Biochemist: What surface does this nanobody cover on its target, a Lysinibacillus tetratricopeptide repeat protein?

The target is: MKNKAIDTMISGLKEPLTDLEKSSAFIYIGQLYVDLKEYNKASEYFHKGLKIVEHQEFYFSPNFSKIIKIFIKNEELEKATYWLENFKRRIPFDKKFSKTR

The starting binder is: QVQLQESGGGLVQAGGSLRLSCTTSGLTFDDYGGSWFRQAPGEEREFVGAIGASGRKTDYADSVKGRFTISRDNAKNTFYLQMNSLKTEDTAVYYCAALSVHYDDSDGDGLYWGQGTQVTVSS

Here is the predicted structure of the unmutated complex.
Amino acid sequence: MKNKAIDTMISGLKEPLTDLEKSSAFIYIGQLYVDLKEYNKASEYFHKGLKIVEHQEFYFSPNFSKIIKIFIKNEELEKATYWLENFKRRIPFDKKFSKTR
Amino acid sequence: QVQLQESGGGLVQAGGSLRLSCTTSGLTFDDYGGSWFRQAPGEEREFVGAIGASGRKTDYADSVKGRFTISRDNAKNTFYLQMNSLKTEDTAVYYCAALSVHYDDSDGDGLYWGQGTQVTVSS
Repeated sequence: MKNKAIDTMISGLKEPLTDLEKSSAFIYIGQLYVDLKEYNKASEYFHKGLKIVEHQEFYFSPNFSKIIKIFIKNEELEKATYWLENFKRRIPFDKKFSKTR
Repeated sequence: QVQLQESGGGLVQAGGSLRLSCTTSGLTFDDYGGSWFRQAPGEEREFVGAIGASGRKTDYADSVKGRFTISRDNAKNTFYLQMNSLKTEDTAVYYCAALSVHYDDSDGDGLYWGQGTQVTVSS
């Protein structure tokens, strides 16, 4: 059950984790909420996960375009624009970020 | 070719009002939400407000709530920002942005920016 998986992931966040590990966990929880069609909660977790690492280098993931689509689905234009611009600034580090344009 | 053109900027005294327009061309306007951002010299670009493609959902930065109103006129392919009770802190270049509701489905970019219009609020 996806709610059980969410509870397990939230419990795991009490462990000492790196910022990248915390970010990945939040993004995974967000994806579970997408599967439950709880898009406001999905958006909350996606934004939290990305904020943790917003000033660090990280490689592109196909999940980032999907995250933008959820922000747009929720009409959260501030978040969608914020992260599109953040990803654009990462193109010199990883050219694959151009896929989020 | 998609273009966004801001207009209505200028010099105004504190307490005054301005209305900015963002006229779009080359896009199916009804499929786009609109946003306003601003940037003062030496500052990061700051969210001001947004209006969804339906026109029903609006959102505002706390610093402008109750003073600024975002609207859209689909017949004129235009987003508006009505700015009332202006403060010197509102001095900035104001940018409009349009974001497609079909982001994942389109062949082009989902996000387009205008070139900006200067608003200067004097004390």

Structural biologist: A mostly helical patch near the C-terminus, mixing hydrophobic and charged residues. All structures and binding changes here are computed, not measured. Numbering is sequential along each chain, not an antibody scheme.

Biochemist: What does S100N+L111F do in the binder's CDR3?

Structural biologist: Ser100 grazes target Ile72, and Leu111 rests on target Thr81 and Leu84. Predicted binding is greatly reduced. No reliable pose emerges to show why.

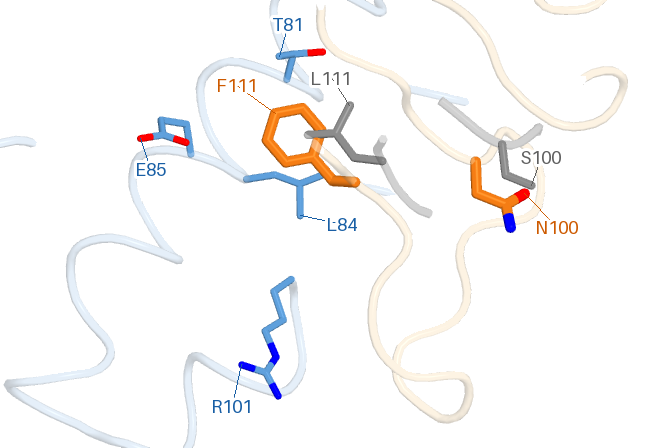
S100N+L111F is shown near target Thr81 and Leu84, with old side chains gray, new ones orange and target residues blue. In every panel, a dashed line is a polar contact in that particular model; the text goes by what most predictions agree on, which may be fewer bonds.

Biochemist: And L99I+D104Q?

Structural biologist: Leu99 contacts target Ile72 and Leu77; Asp104 contacts target Lys69. Predicted binding is improved, making this the running best. Ile99 adds target Ala80, while Gln104 hydrogen-bonds to target Ser65 and the backbone of target Lys99, Thr100 and Arg101. Binder Asp105 gains a salt bridge to target Lys69, though binder Asp109 leaves target Arg101. Snugger packing or the amide's hydrogen bonding could be responsible.

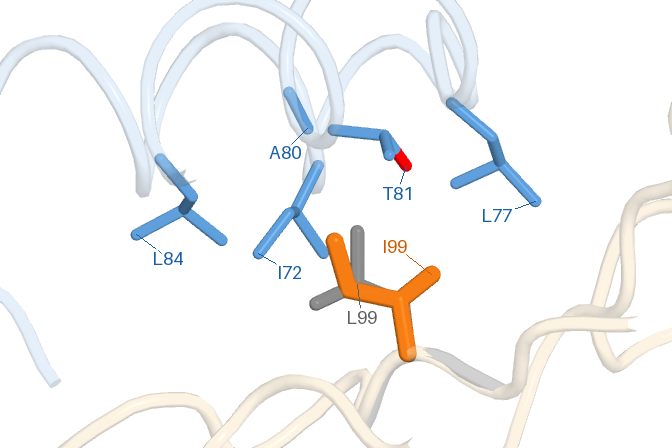
L99I appears beside target Ile72, Leu77 and Ala80.

Biochemist: Building on that, G33M+G110D?

Structural biologist: These glycines brush target Leu77 and Arg101, respectively. The pair is predicted to weaken binding sharply. There is no dependable pose; perhaps these loops need glycine's flexibility.

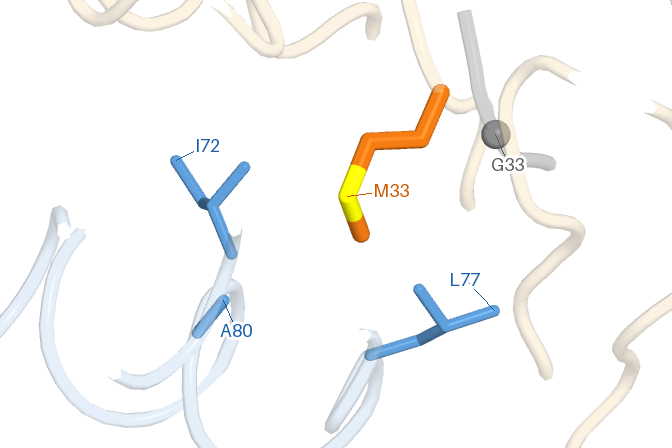
G33M appears with target Ile72, Leu77 and Ala80.

Biochemist: What about G34Y+G52S?

Structural biologist: Gly34 in CDR1 skims target Leu77, and Gly52 in CDR2 skims target Glu75. This candidate is predicted to strengthen binding and becomes the running best. Tyr34 remains peripheral, but Ser52 contacts and hydrogen-bonds to target Glu75, and binder Ile99 reaches target Thr81. A hydroxyl plausibly suits that carboxylate, though both substitutions may contribute.

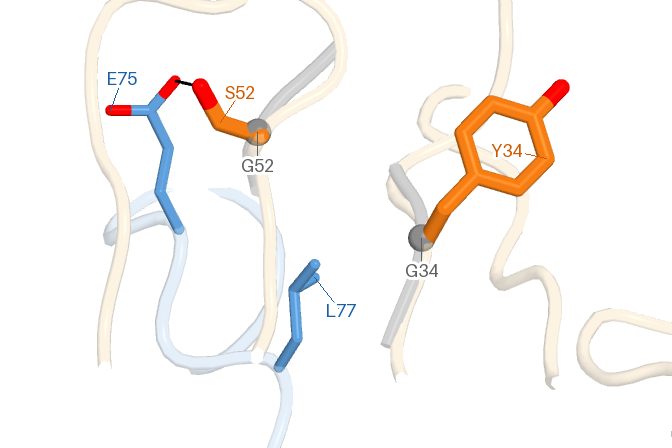
G34Y+G52S is drawn with target Glu75 and Leu77.

Biochemist: From there, Y34L+S54K?

Structural biologist: Tyr34 grazes target Leu77, as CDR2's Ser54 does target Glu75. Predicted binding is reduced. Leu34 stays marginal, Lys54 finds no stable partner, and binder Ser52 loses its hydrogen bond, a possible cause.

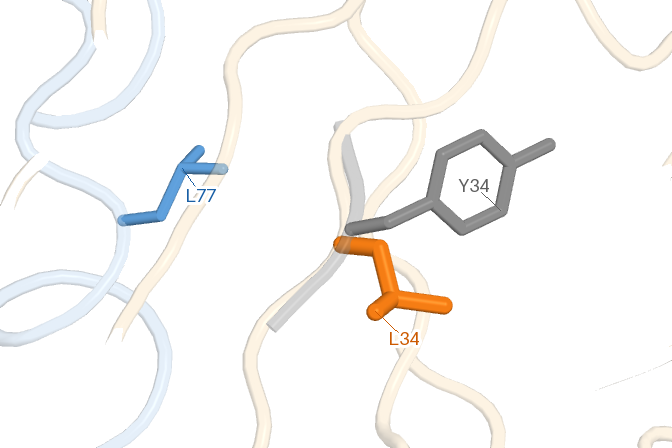
Y34L appears beside target Leu77.

Biochemist: How does S35Y+L111P fare?

Structural biologist: Ser35 in CDR1 brushes target Leu77; Leu111 now lies against target Thr81, Leu84 and Glu85. Predicted binding is sharply reduced, without a credible pose. Proline may distort CDR3, or tyrosine may crowd the interface.

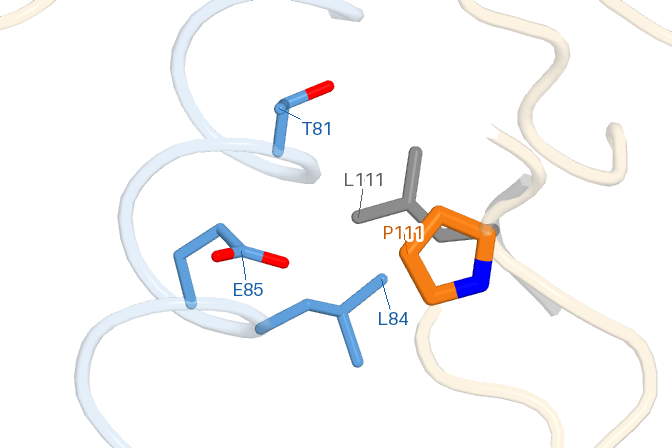
L111P is overlaid on the earlier pose near target Thr81, Leu84 and Glu85.

Biochemist: And S54D+S100R?

Structural biologist: The serines lightly touch target Glu75 and Ile72, respectively. Predicted binding is much reduced. Neither replacement gains contacts. Neighboring CDR3 residues pack more, but binder Ser52 and Lys57 lose hydrogen bonds to target Glu75 and Asn74, suggesting a loosened CDR2.

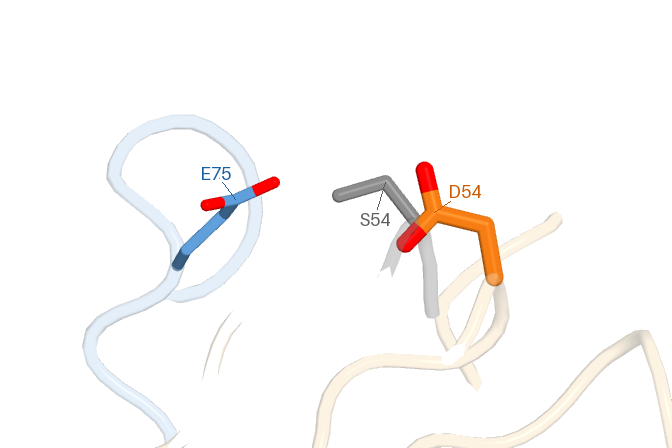
S54D is shown near target Glu75.

Biochemist: What happens with S35T+L111V?

Structural biologist: Ser35 skims target Leu77, while Leu111 spans target Thr81, Leu84 and Glu85. This is predicted to weaken binding greatly. Thr35 settles against target Leu77, but Val111 keeps only target Leu84, perhaps lacking reach. Binder Ser52's hydrogen bond also disappears.

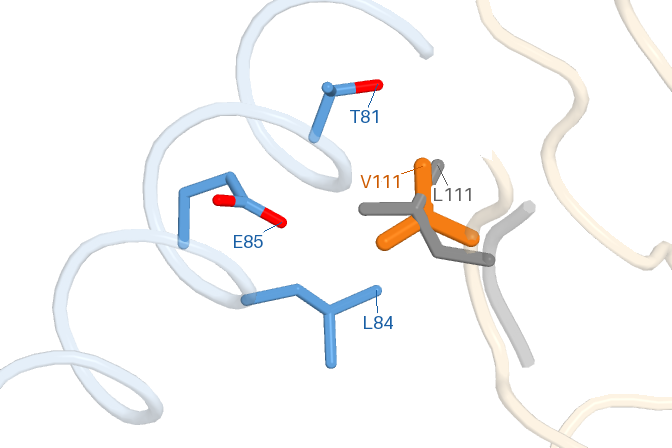
L111V appears with target Thr81, Leu84 and Glu85.

Biochemist: And with S54N+L111I?

Structural biologist: Ser54 grazes target Glu75, and Leu111 has those same three partners. Predicted binding is greatly reduced. Asn54 adds nothing, Ile111 misses target Glu85, and the pose shifts, with binder Ser52 and Gln104 each losing a hydrogen bond. Leucine's particular shape may matter.

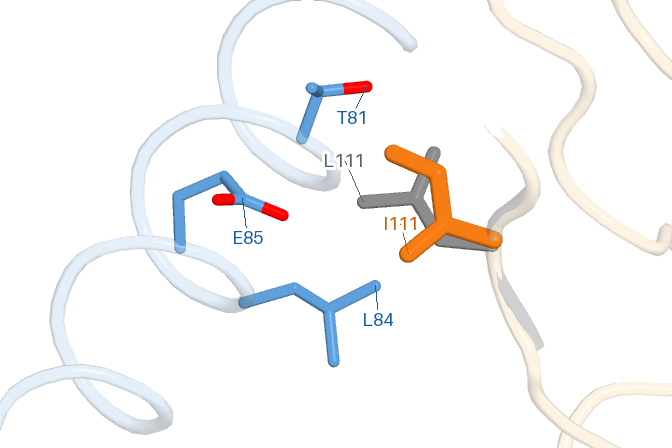
L111I is drawn beside target Thr81, Leu84 and Glu85.

Biochemist: What of S35F+Y103M?

Structural biologist: Ser35 hardly meets target Leu77. CDR3's Tyr103 nestles among target Ser65, Ile68, Lys69, Ile72, Leu84 and Thr100, hydrogen-bonding to that threonine's backbone. The candidate is predicted to weaken binding severely and has no trustworthy pose. Losing the central ring or adding bulk in CDR1 could explain it.

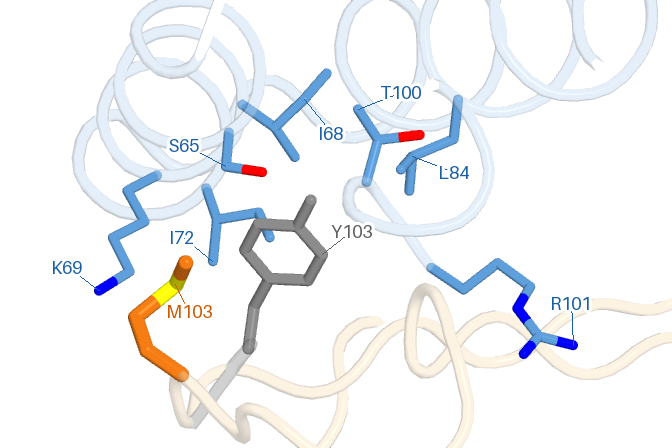
Y103M is laid onto the earlier pose near target Ile68, Ile72 and Thr100.

Biochemist: How about S52G+Y103F?

Structural biologist: Ser52 hydrogen-bonds to target Glu75, and Tyr103 to target Thr100's backbone. Predicted binding is reduced. Phe103 preserves the packing, but both bonds vanish, as does one from binder Gln104. Binder Ala53 and Ser54 now bond to target Glu75, apparently without fully compensating.

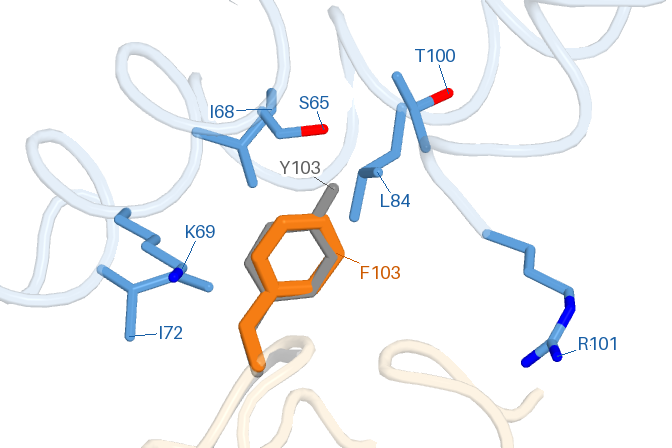
Y103F appears among target Ile68, Ile72, Leu84 and Thr100.

Biochemist: And G33T+D59E?

Structural biologist: Gly33 brushes target Leu77; CDR2's Asp59 brushes target Glu75. Predicted binding is sharply reduced. Thr33 rests against target Leu77, but Glu59 approaches target Glu78, and binder Ser52 leaves target Glu75. Charge repulsion may contribute.

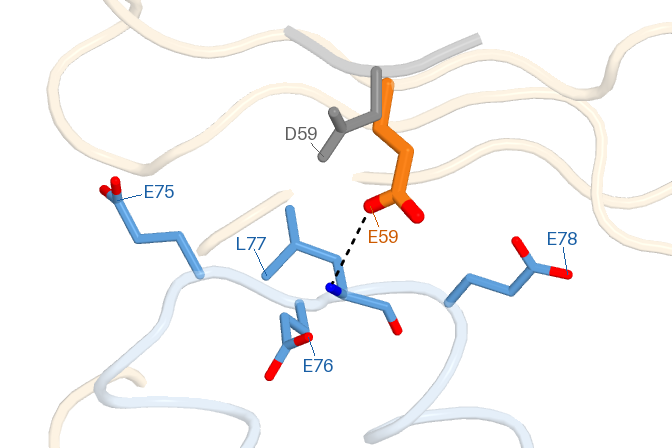
D59E is shown with target Glu75 and Glu78.

Biochemist: What does Y34H+I99Q do?

Structural biologist: Tyr34 skims target Leu77, while Ile99 contacts target Ile72, Ala80 and Thr81. Predicted binding is greatly reduced, leaving the pose uncertain. A polar amide probably suits this largely hydrophobic patch poorly, though histidine may share the blame.

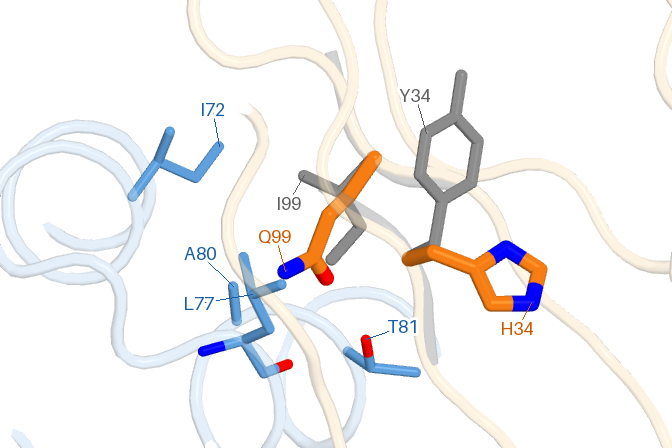
Y34H+I99Q is overlaid on the earlier pose beside target Ile72, Leu77 and Ala80.

Biochemist: And S54P+G110L?

Structural biologist: Ser54 grazes target Glu75, and Gly110 target Arg101. The pair is predicted to weaken binding greatly. Leu110 gains target Leu84 and Arg101, including a backbone hydrogen bond to the latter. However, Pro54 has no lasting contact, binder Ser52 loses its bond, and binder Tyr103 loses target Leu84. New contacts seemingly displace existing ones.

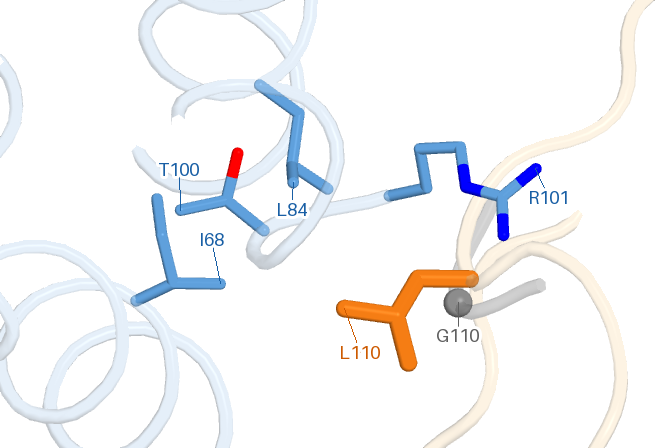
G110L appears near target Leu84 and Arg101.

Biochemist: How does G33L+G110S fare?

Structural biologist: The glycines lightly touch target Leu77 and Arg101, respectively. Predicted binding is much reduced. Ser110 adds little, while Leu33 lies against target Glu75 and Leu77, possibly crowding out binder Ser52, which loses its hold on that glutamate.

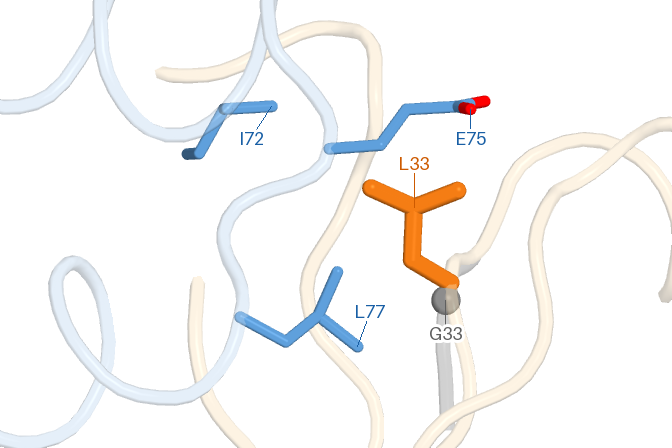
G33L is drawn with target Glu75 and Leu77.

Biochemist: What about I99G+Y103M?

Structural biologist: Both original residues contact target Ile72 and its surroundings. Predicted binding is severely reduced. No convincing pose forms, plausibly because so much hydrophobic surface is removed.

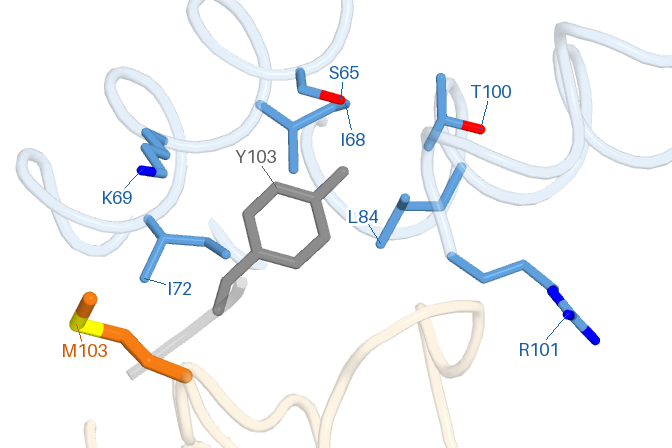
Y103M is placed on the earlier pose near target Ile68, Ile72 and Leu84.

Biochemist: And S35D+V101R?

Structural biologist: Ser35 skims target Leu77, and CDR3's Val101 target Ile72. This is predicted to weaken binding sharply, with no reliable pose. Burying charges beside hydrophobic residues may be costly.

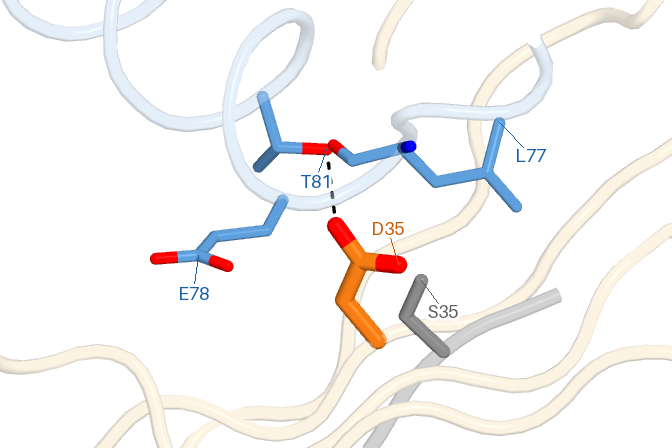
S35D appears near target Leu77, Glu78 and Thr81.

Biochemist: What happens with A50F+D59T?

Structural biologist: In CDR2, Ala50 rests on target Leu77, and Asp59 grazes target Glu75. Predicted binding is greatly reduced. Phe50 gains no new partner, and Thr59 makes no steady contact. Binder Ser52 loses packing and binder Lys57 its hydrogen bond, so the ring may push CDR2 away.

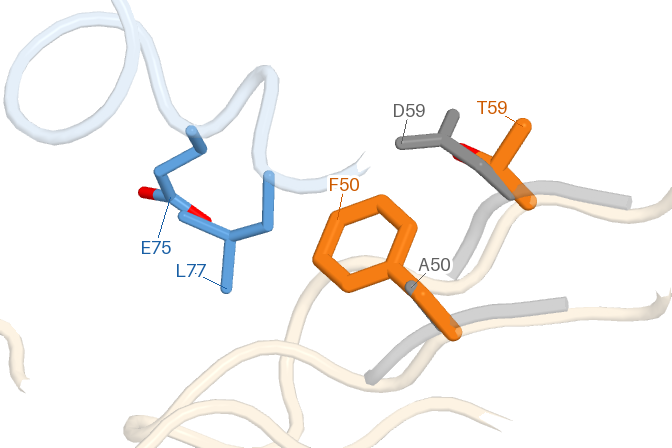
A50F+D59T is shown beside target Glu75 and Leu77.

Biochemist: Which candidate is best overall?

Structural biologist: L99I+D104Q+G34Y+G52S, with a confidently modelled interface and predicted binding greatly improved over the start.

Its sequence is: QVQLQESGGGLVQAGGSLRLSCTTSGLTFDDYGYSWFRQAPGEEREFVGAISASGRKTDYADSVKGRFTISRDNAKNTFYLQMNSLKTEDTAVYYCAAISVHYQDSDGDGLYWGQGTQVTVSS

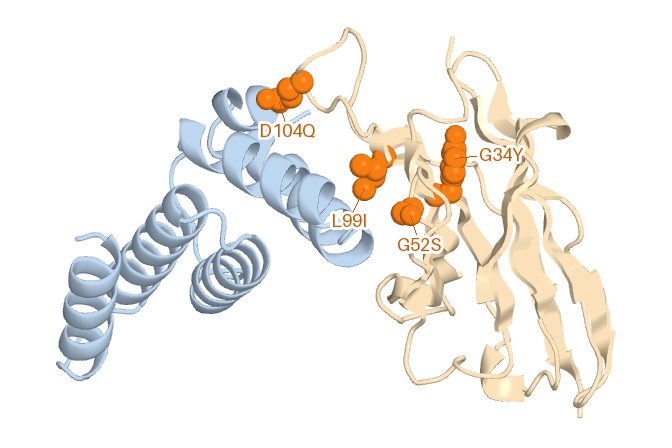
The final complex shows the target pale blue, the binder pale orange and the substituted side chains as orange spheres.

Biochemist: So what does this target want?

Structural biologist: The predictions favor a hydrophobic center on the binder: branched Ile99 against target Ile72 and Ala80, aromatic Tyr103 with its hydroxyl, and Leu111 across target Thr81, Leu84 and Glu85, supported by framework Phe37, Phe47 and Trp113. Around it they favor polar anchors: binder Ser52 to target Glu75, binder Lys57 to target Asn74's backbone, binder Gln104 to the target's terminal backbone, and binder Asp105 to target Lys69.

They also favor keeping binder positions 33, 35, 50 and 110 small, and avoiding a polar residue at 99, a replacement for Leu111, or a longer acid near target Glu78. Since the substitutions come in pairs, each single-position preference remains an inference.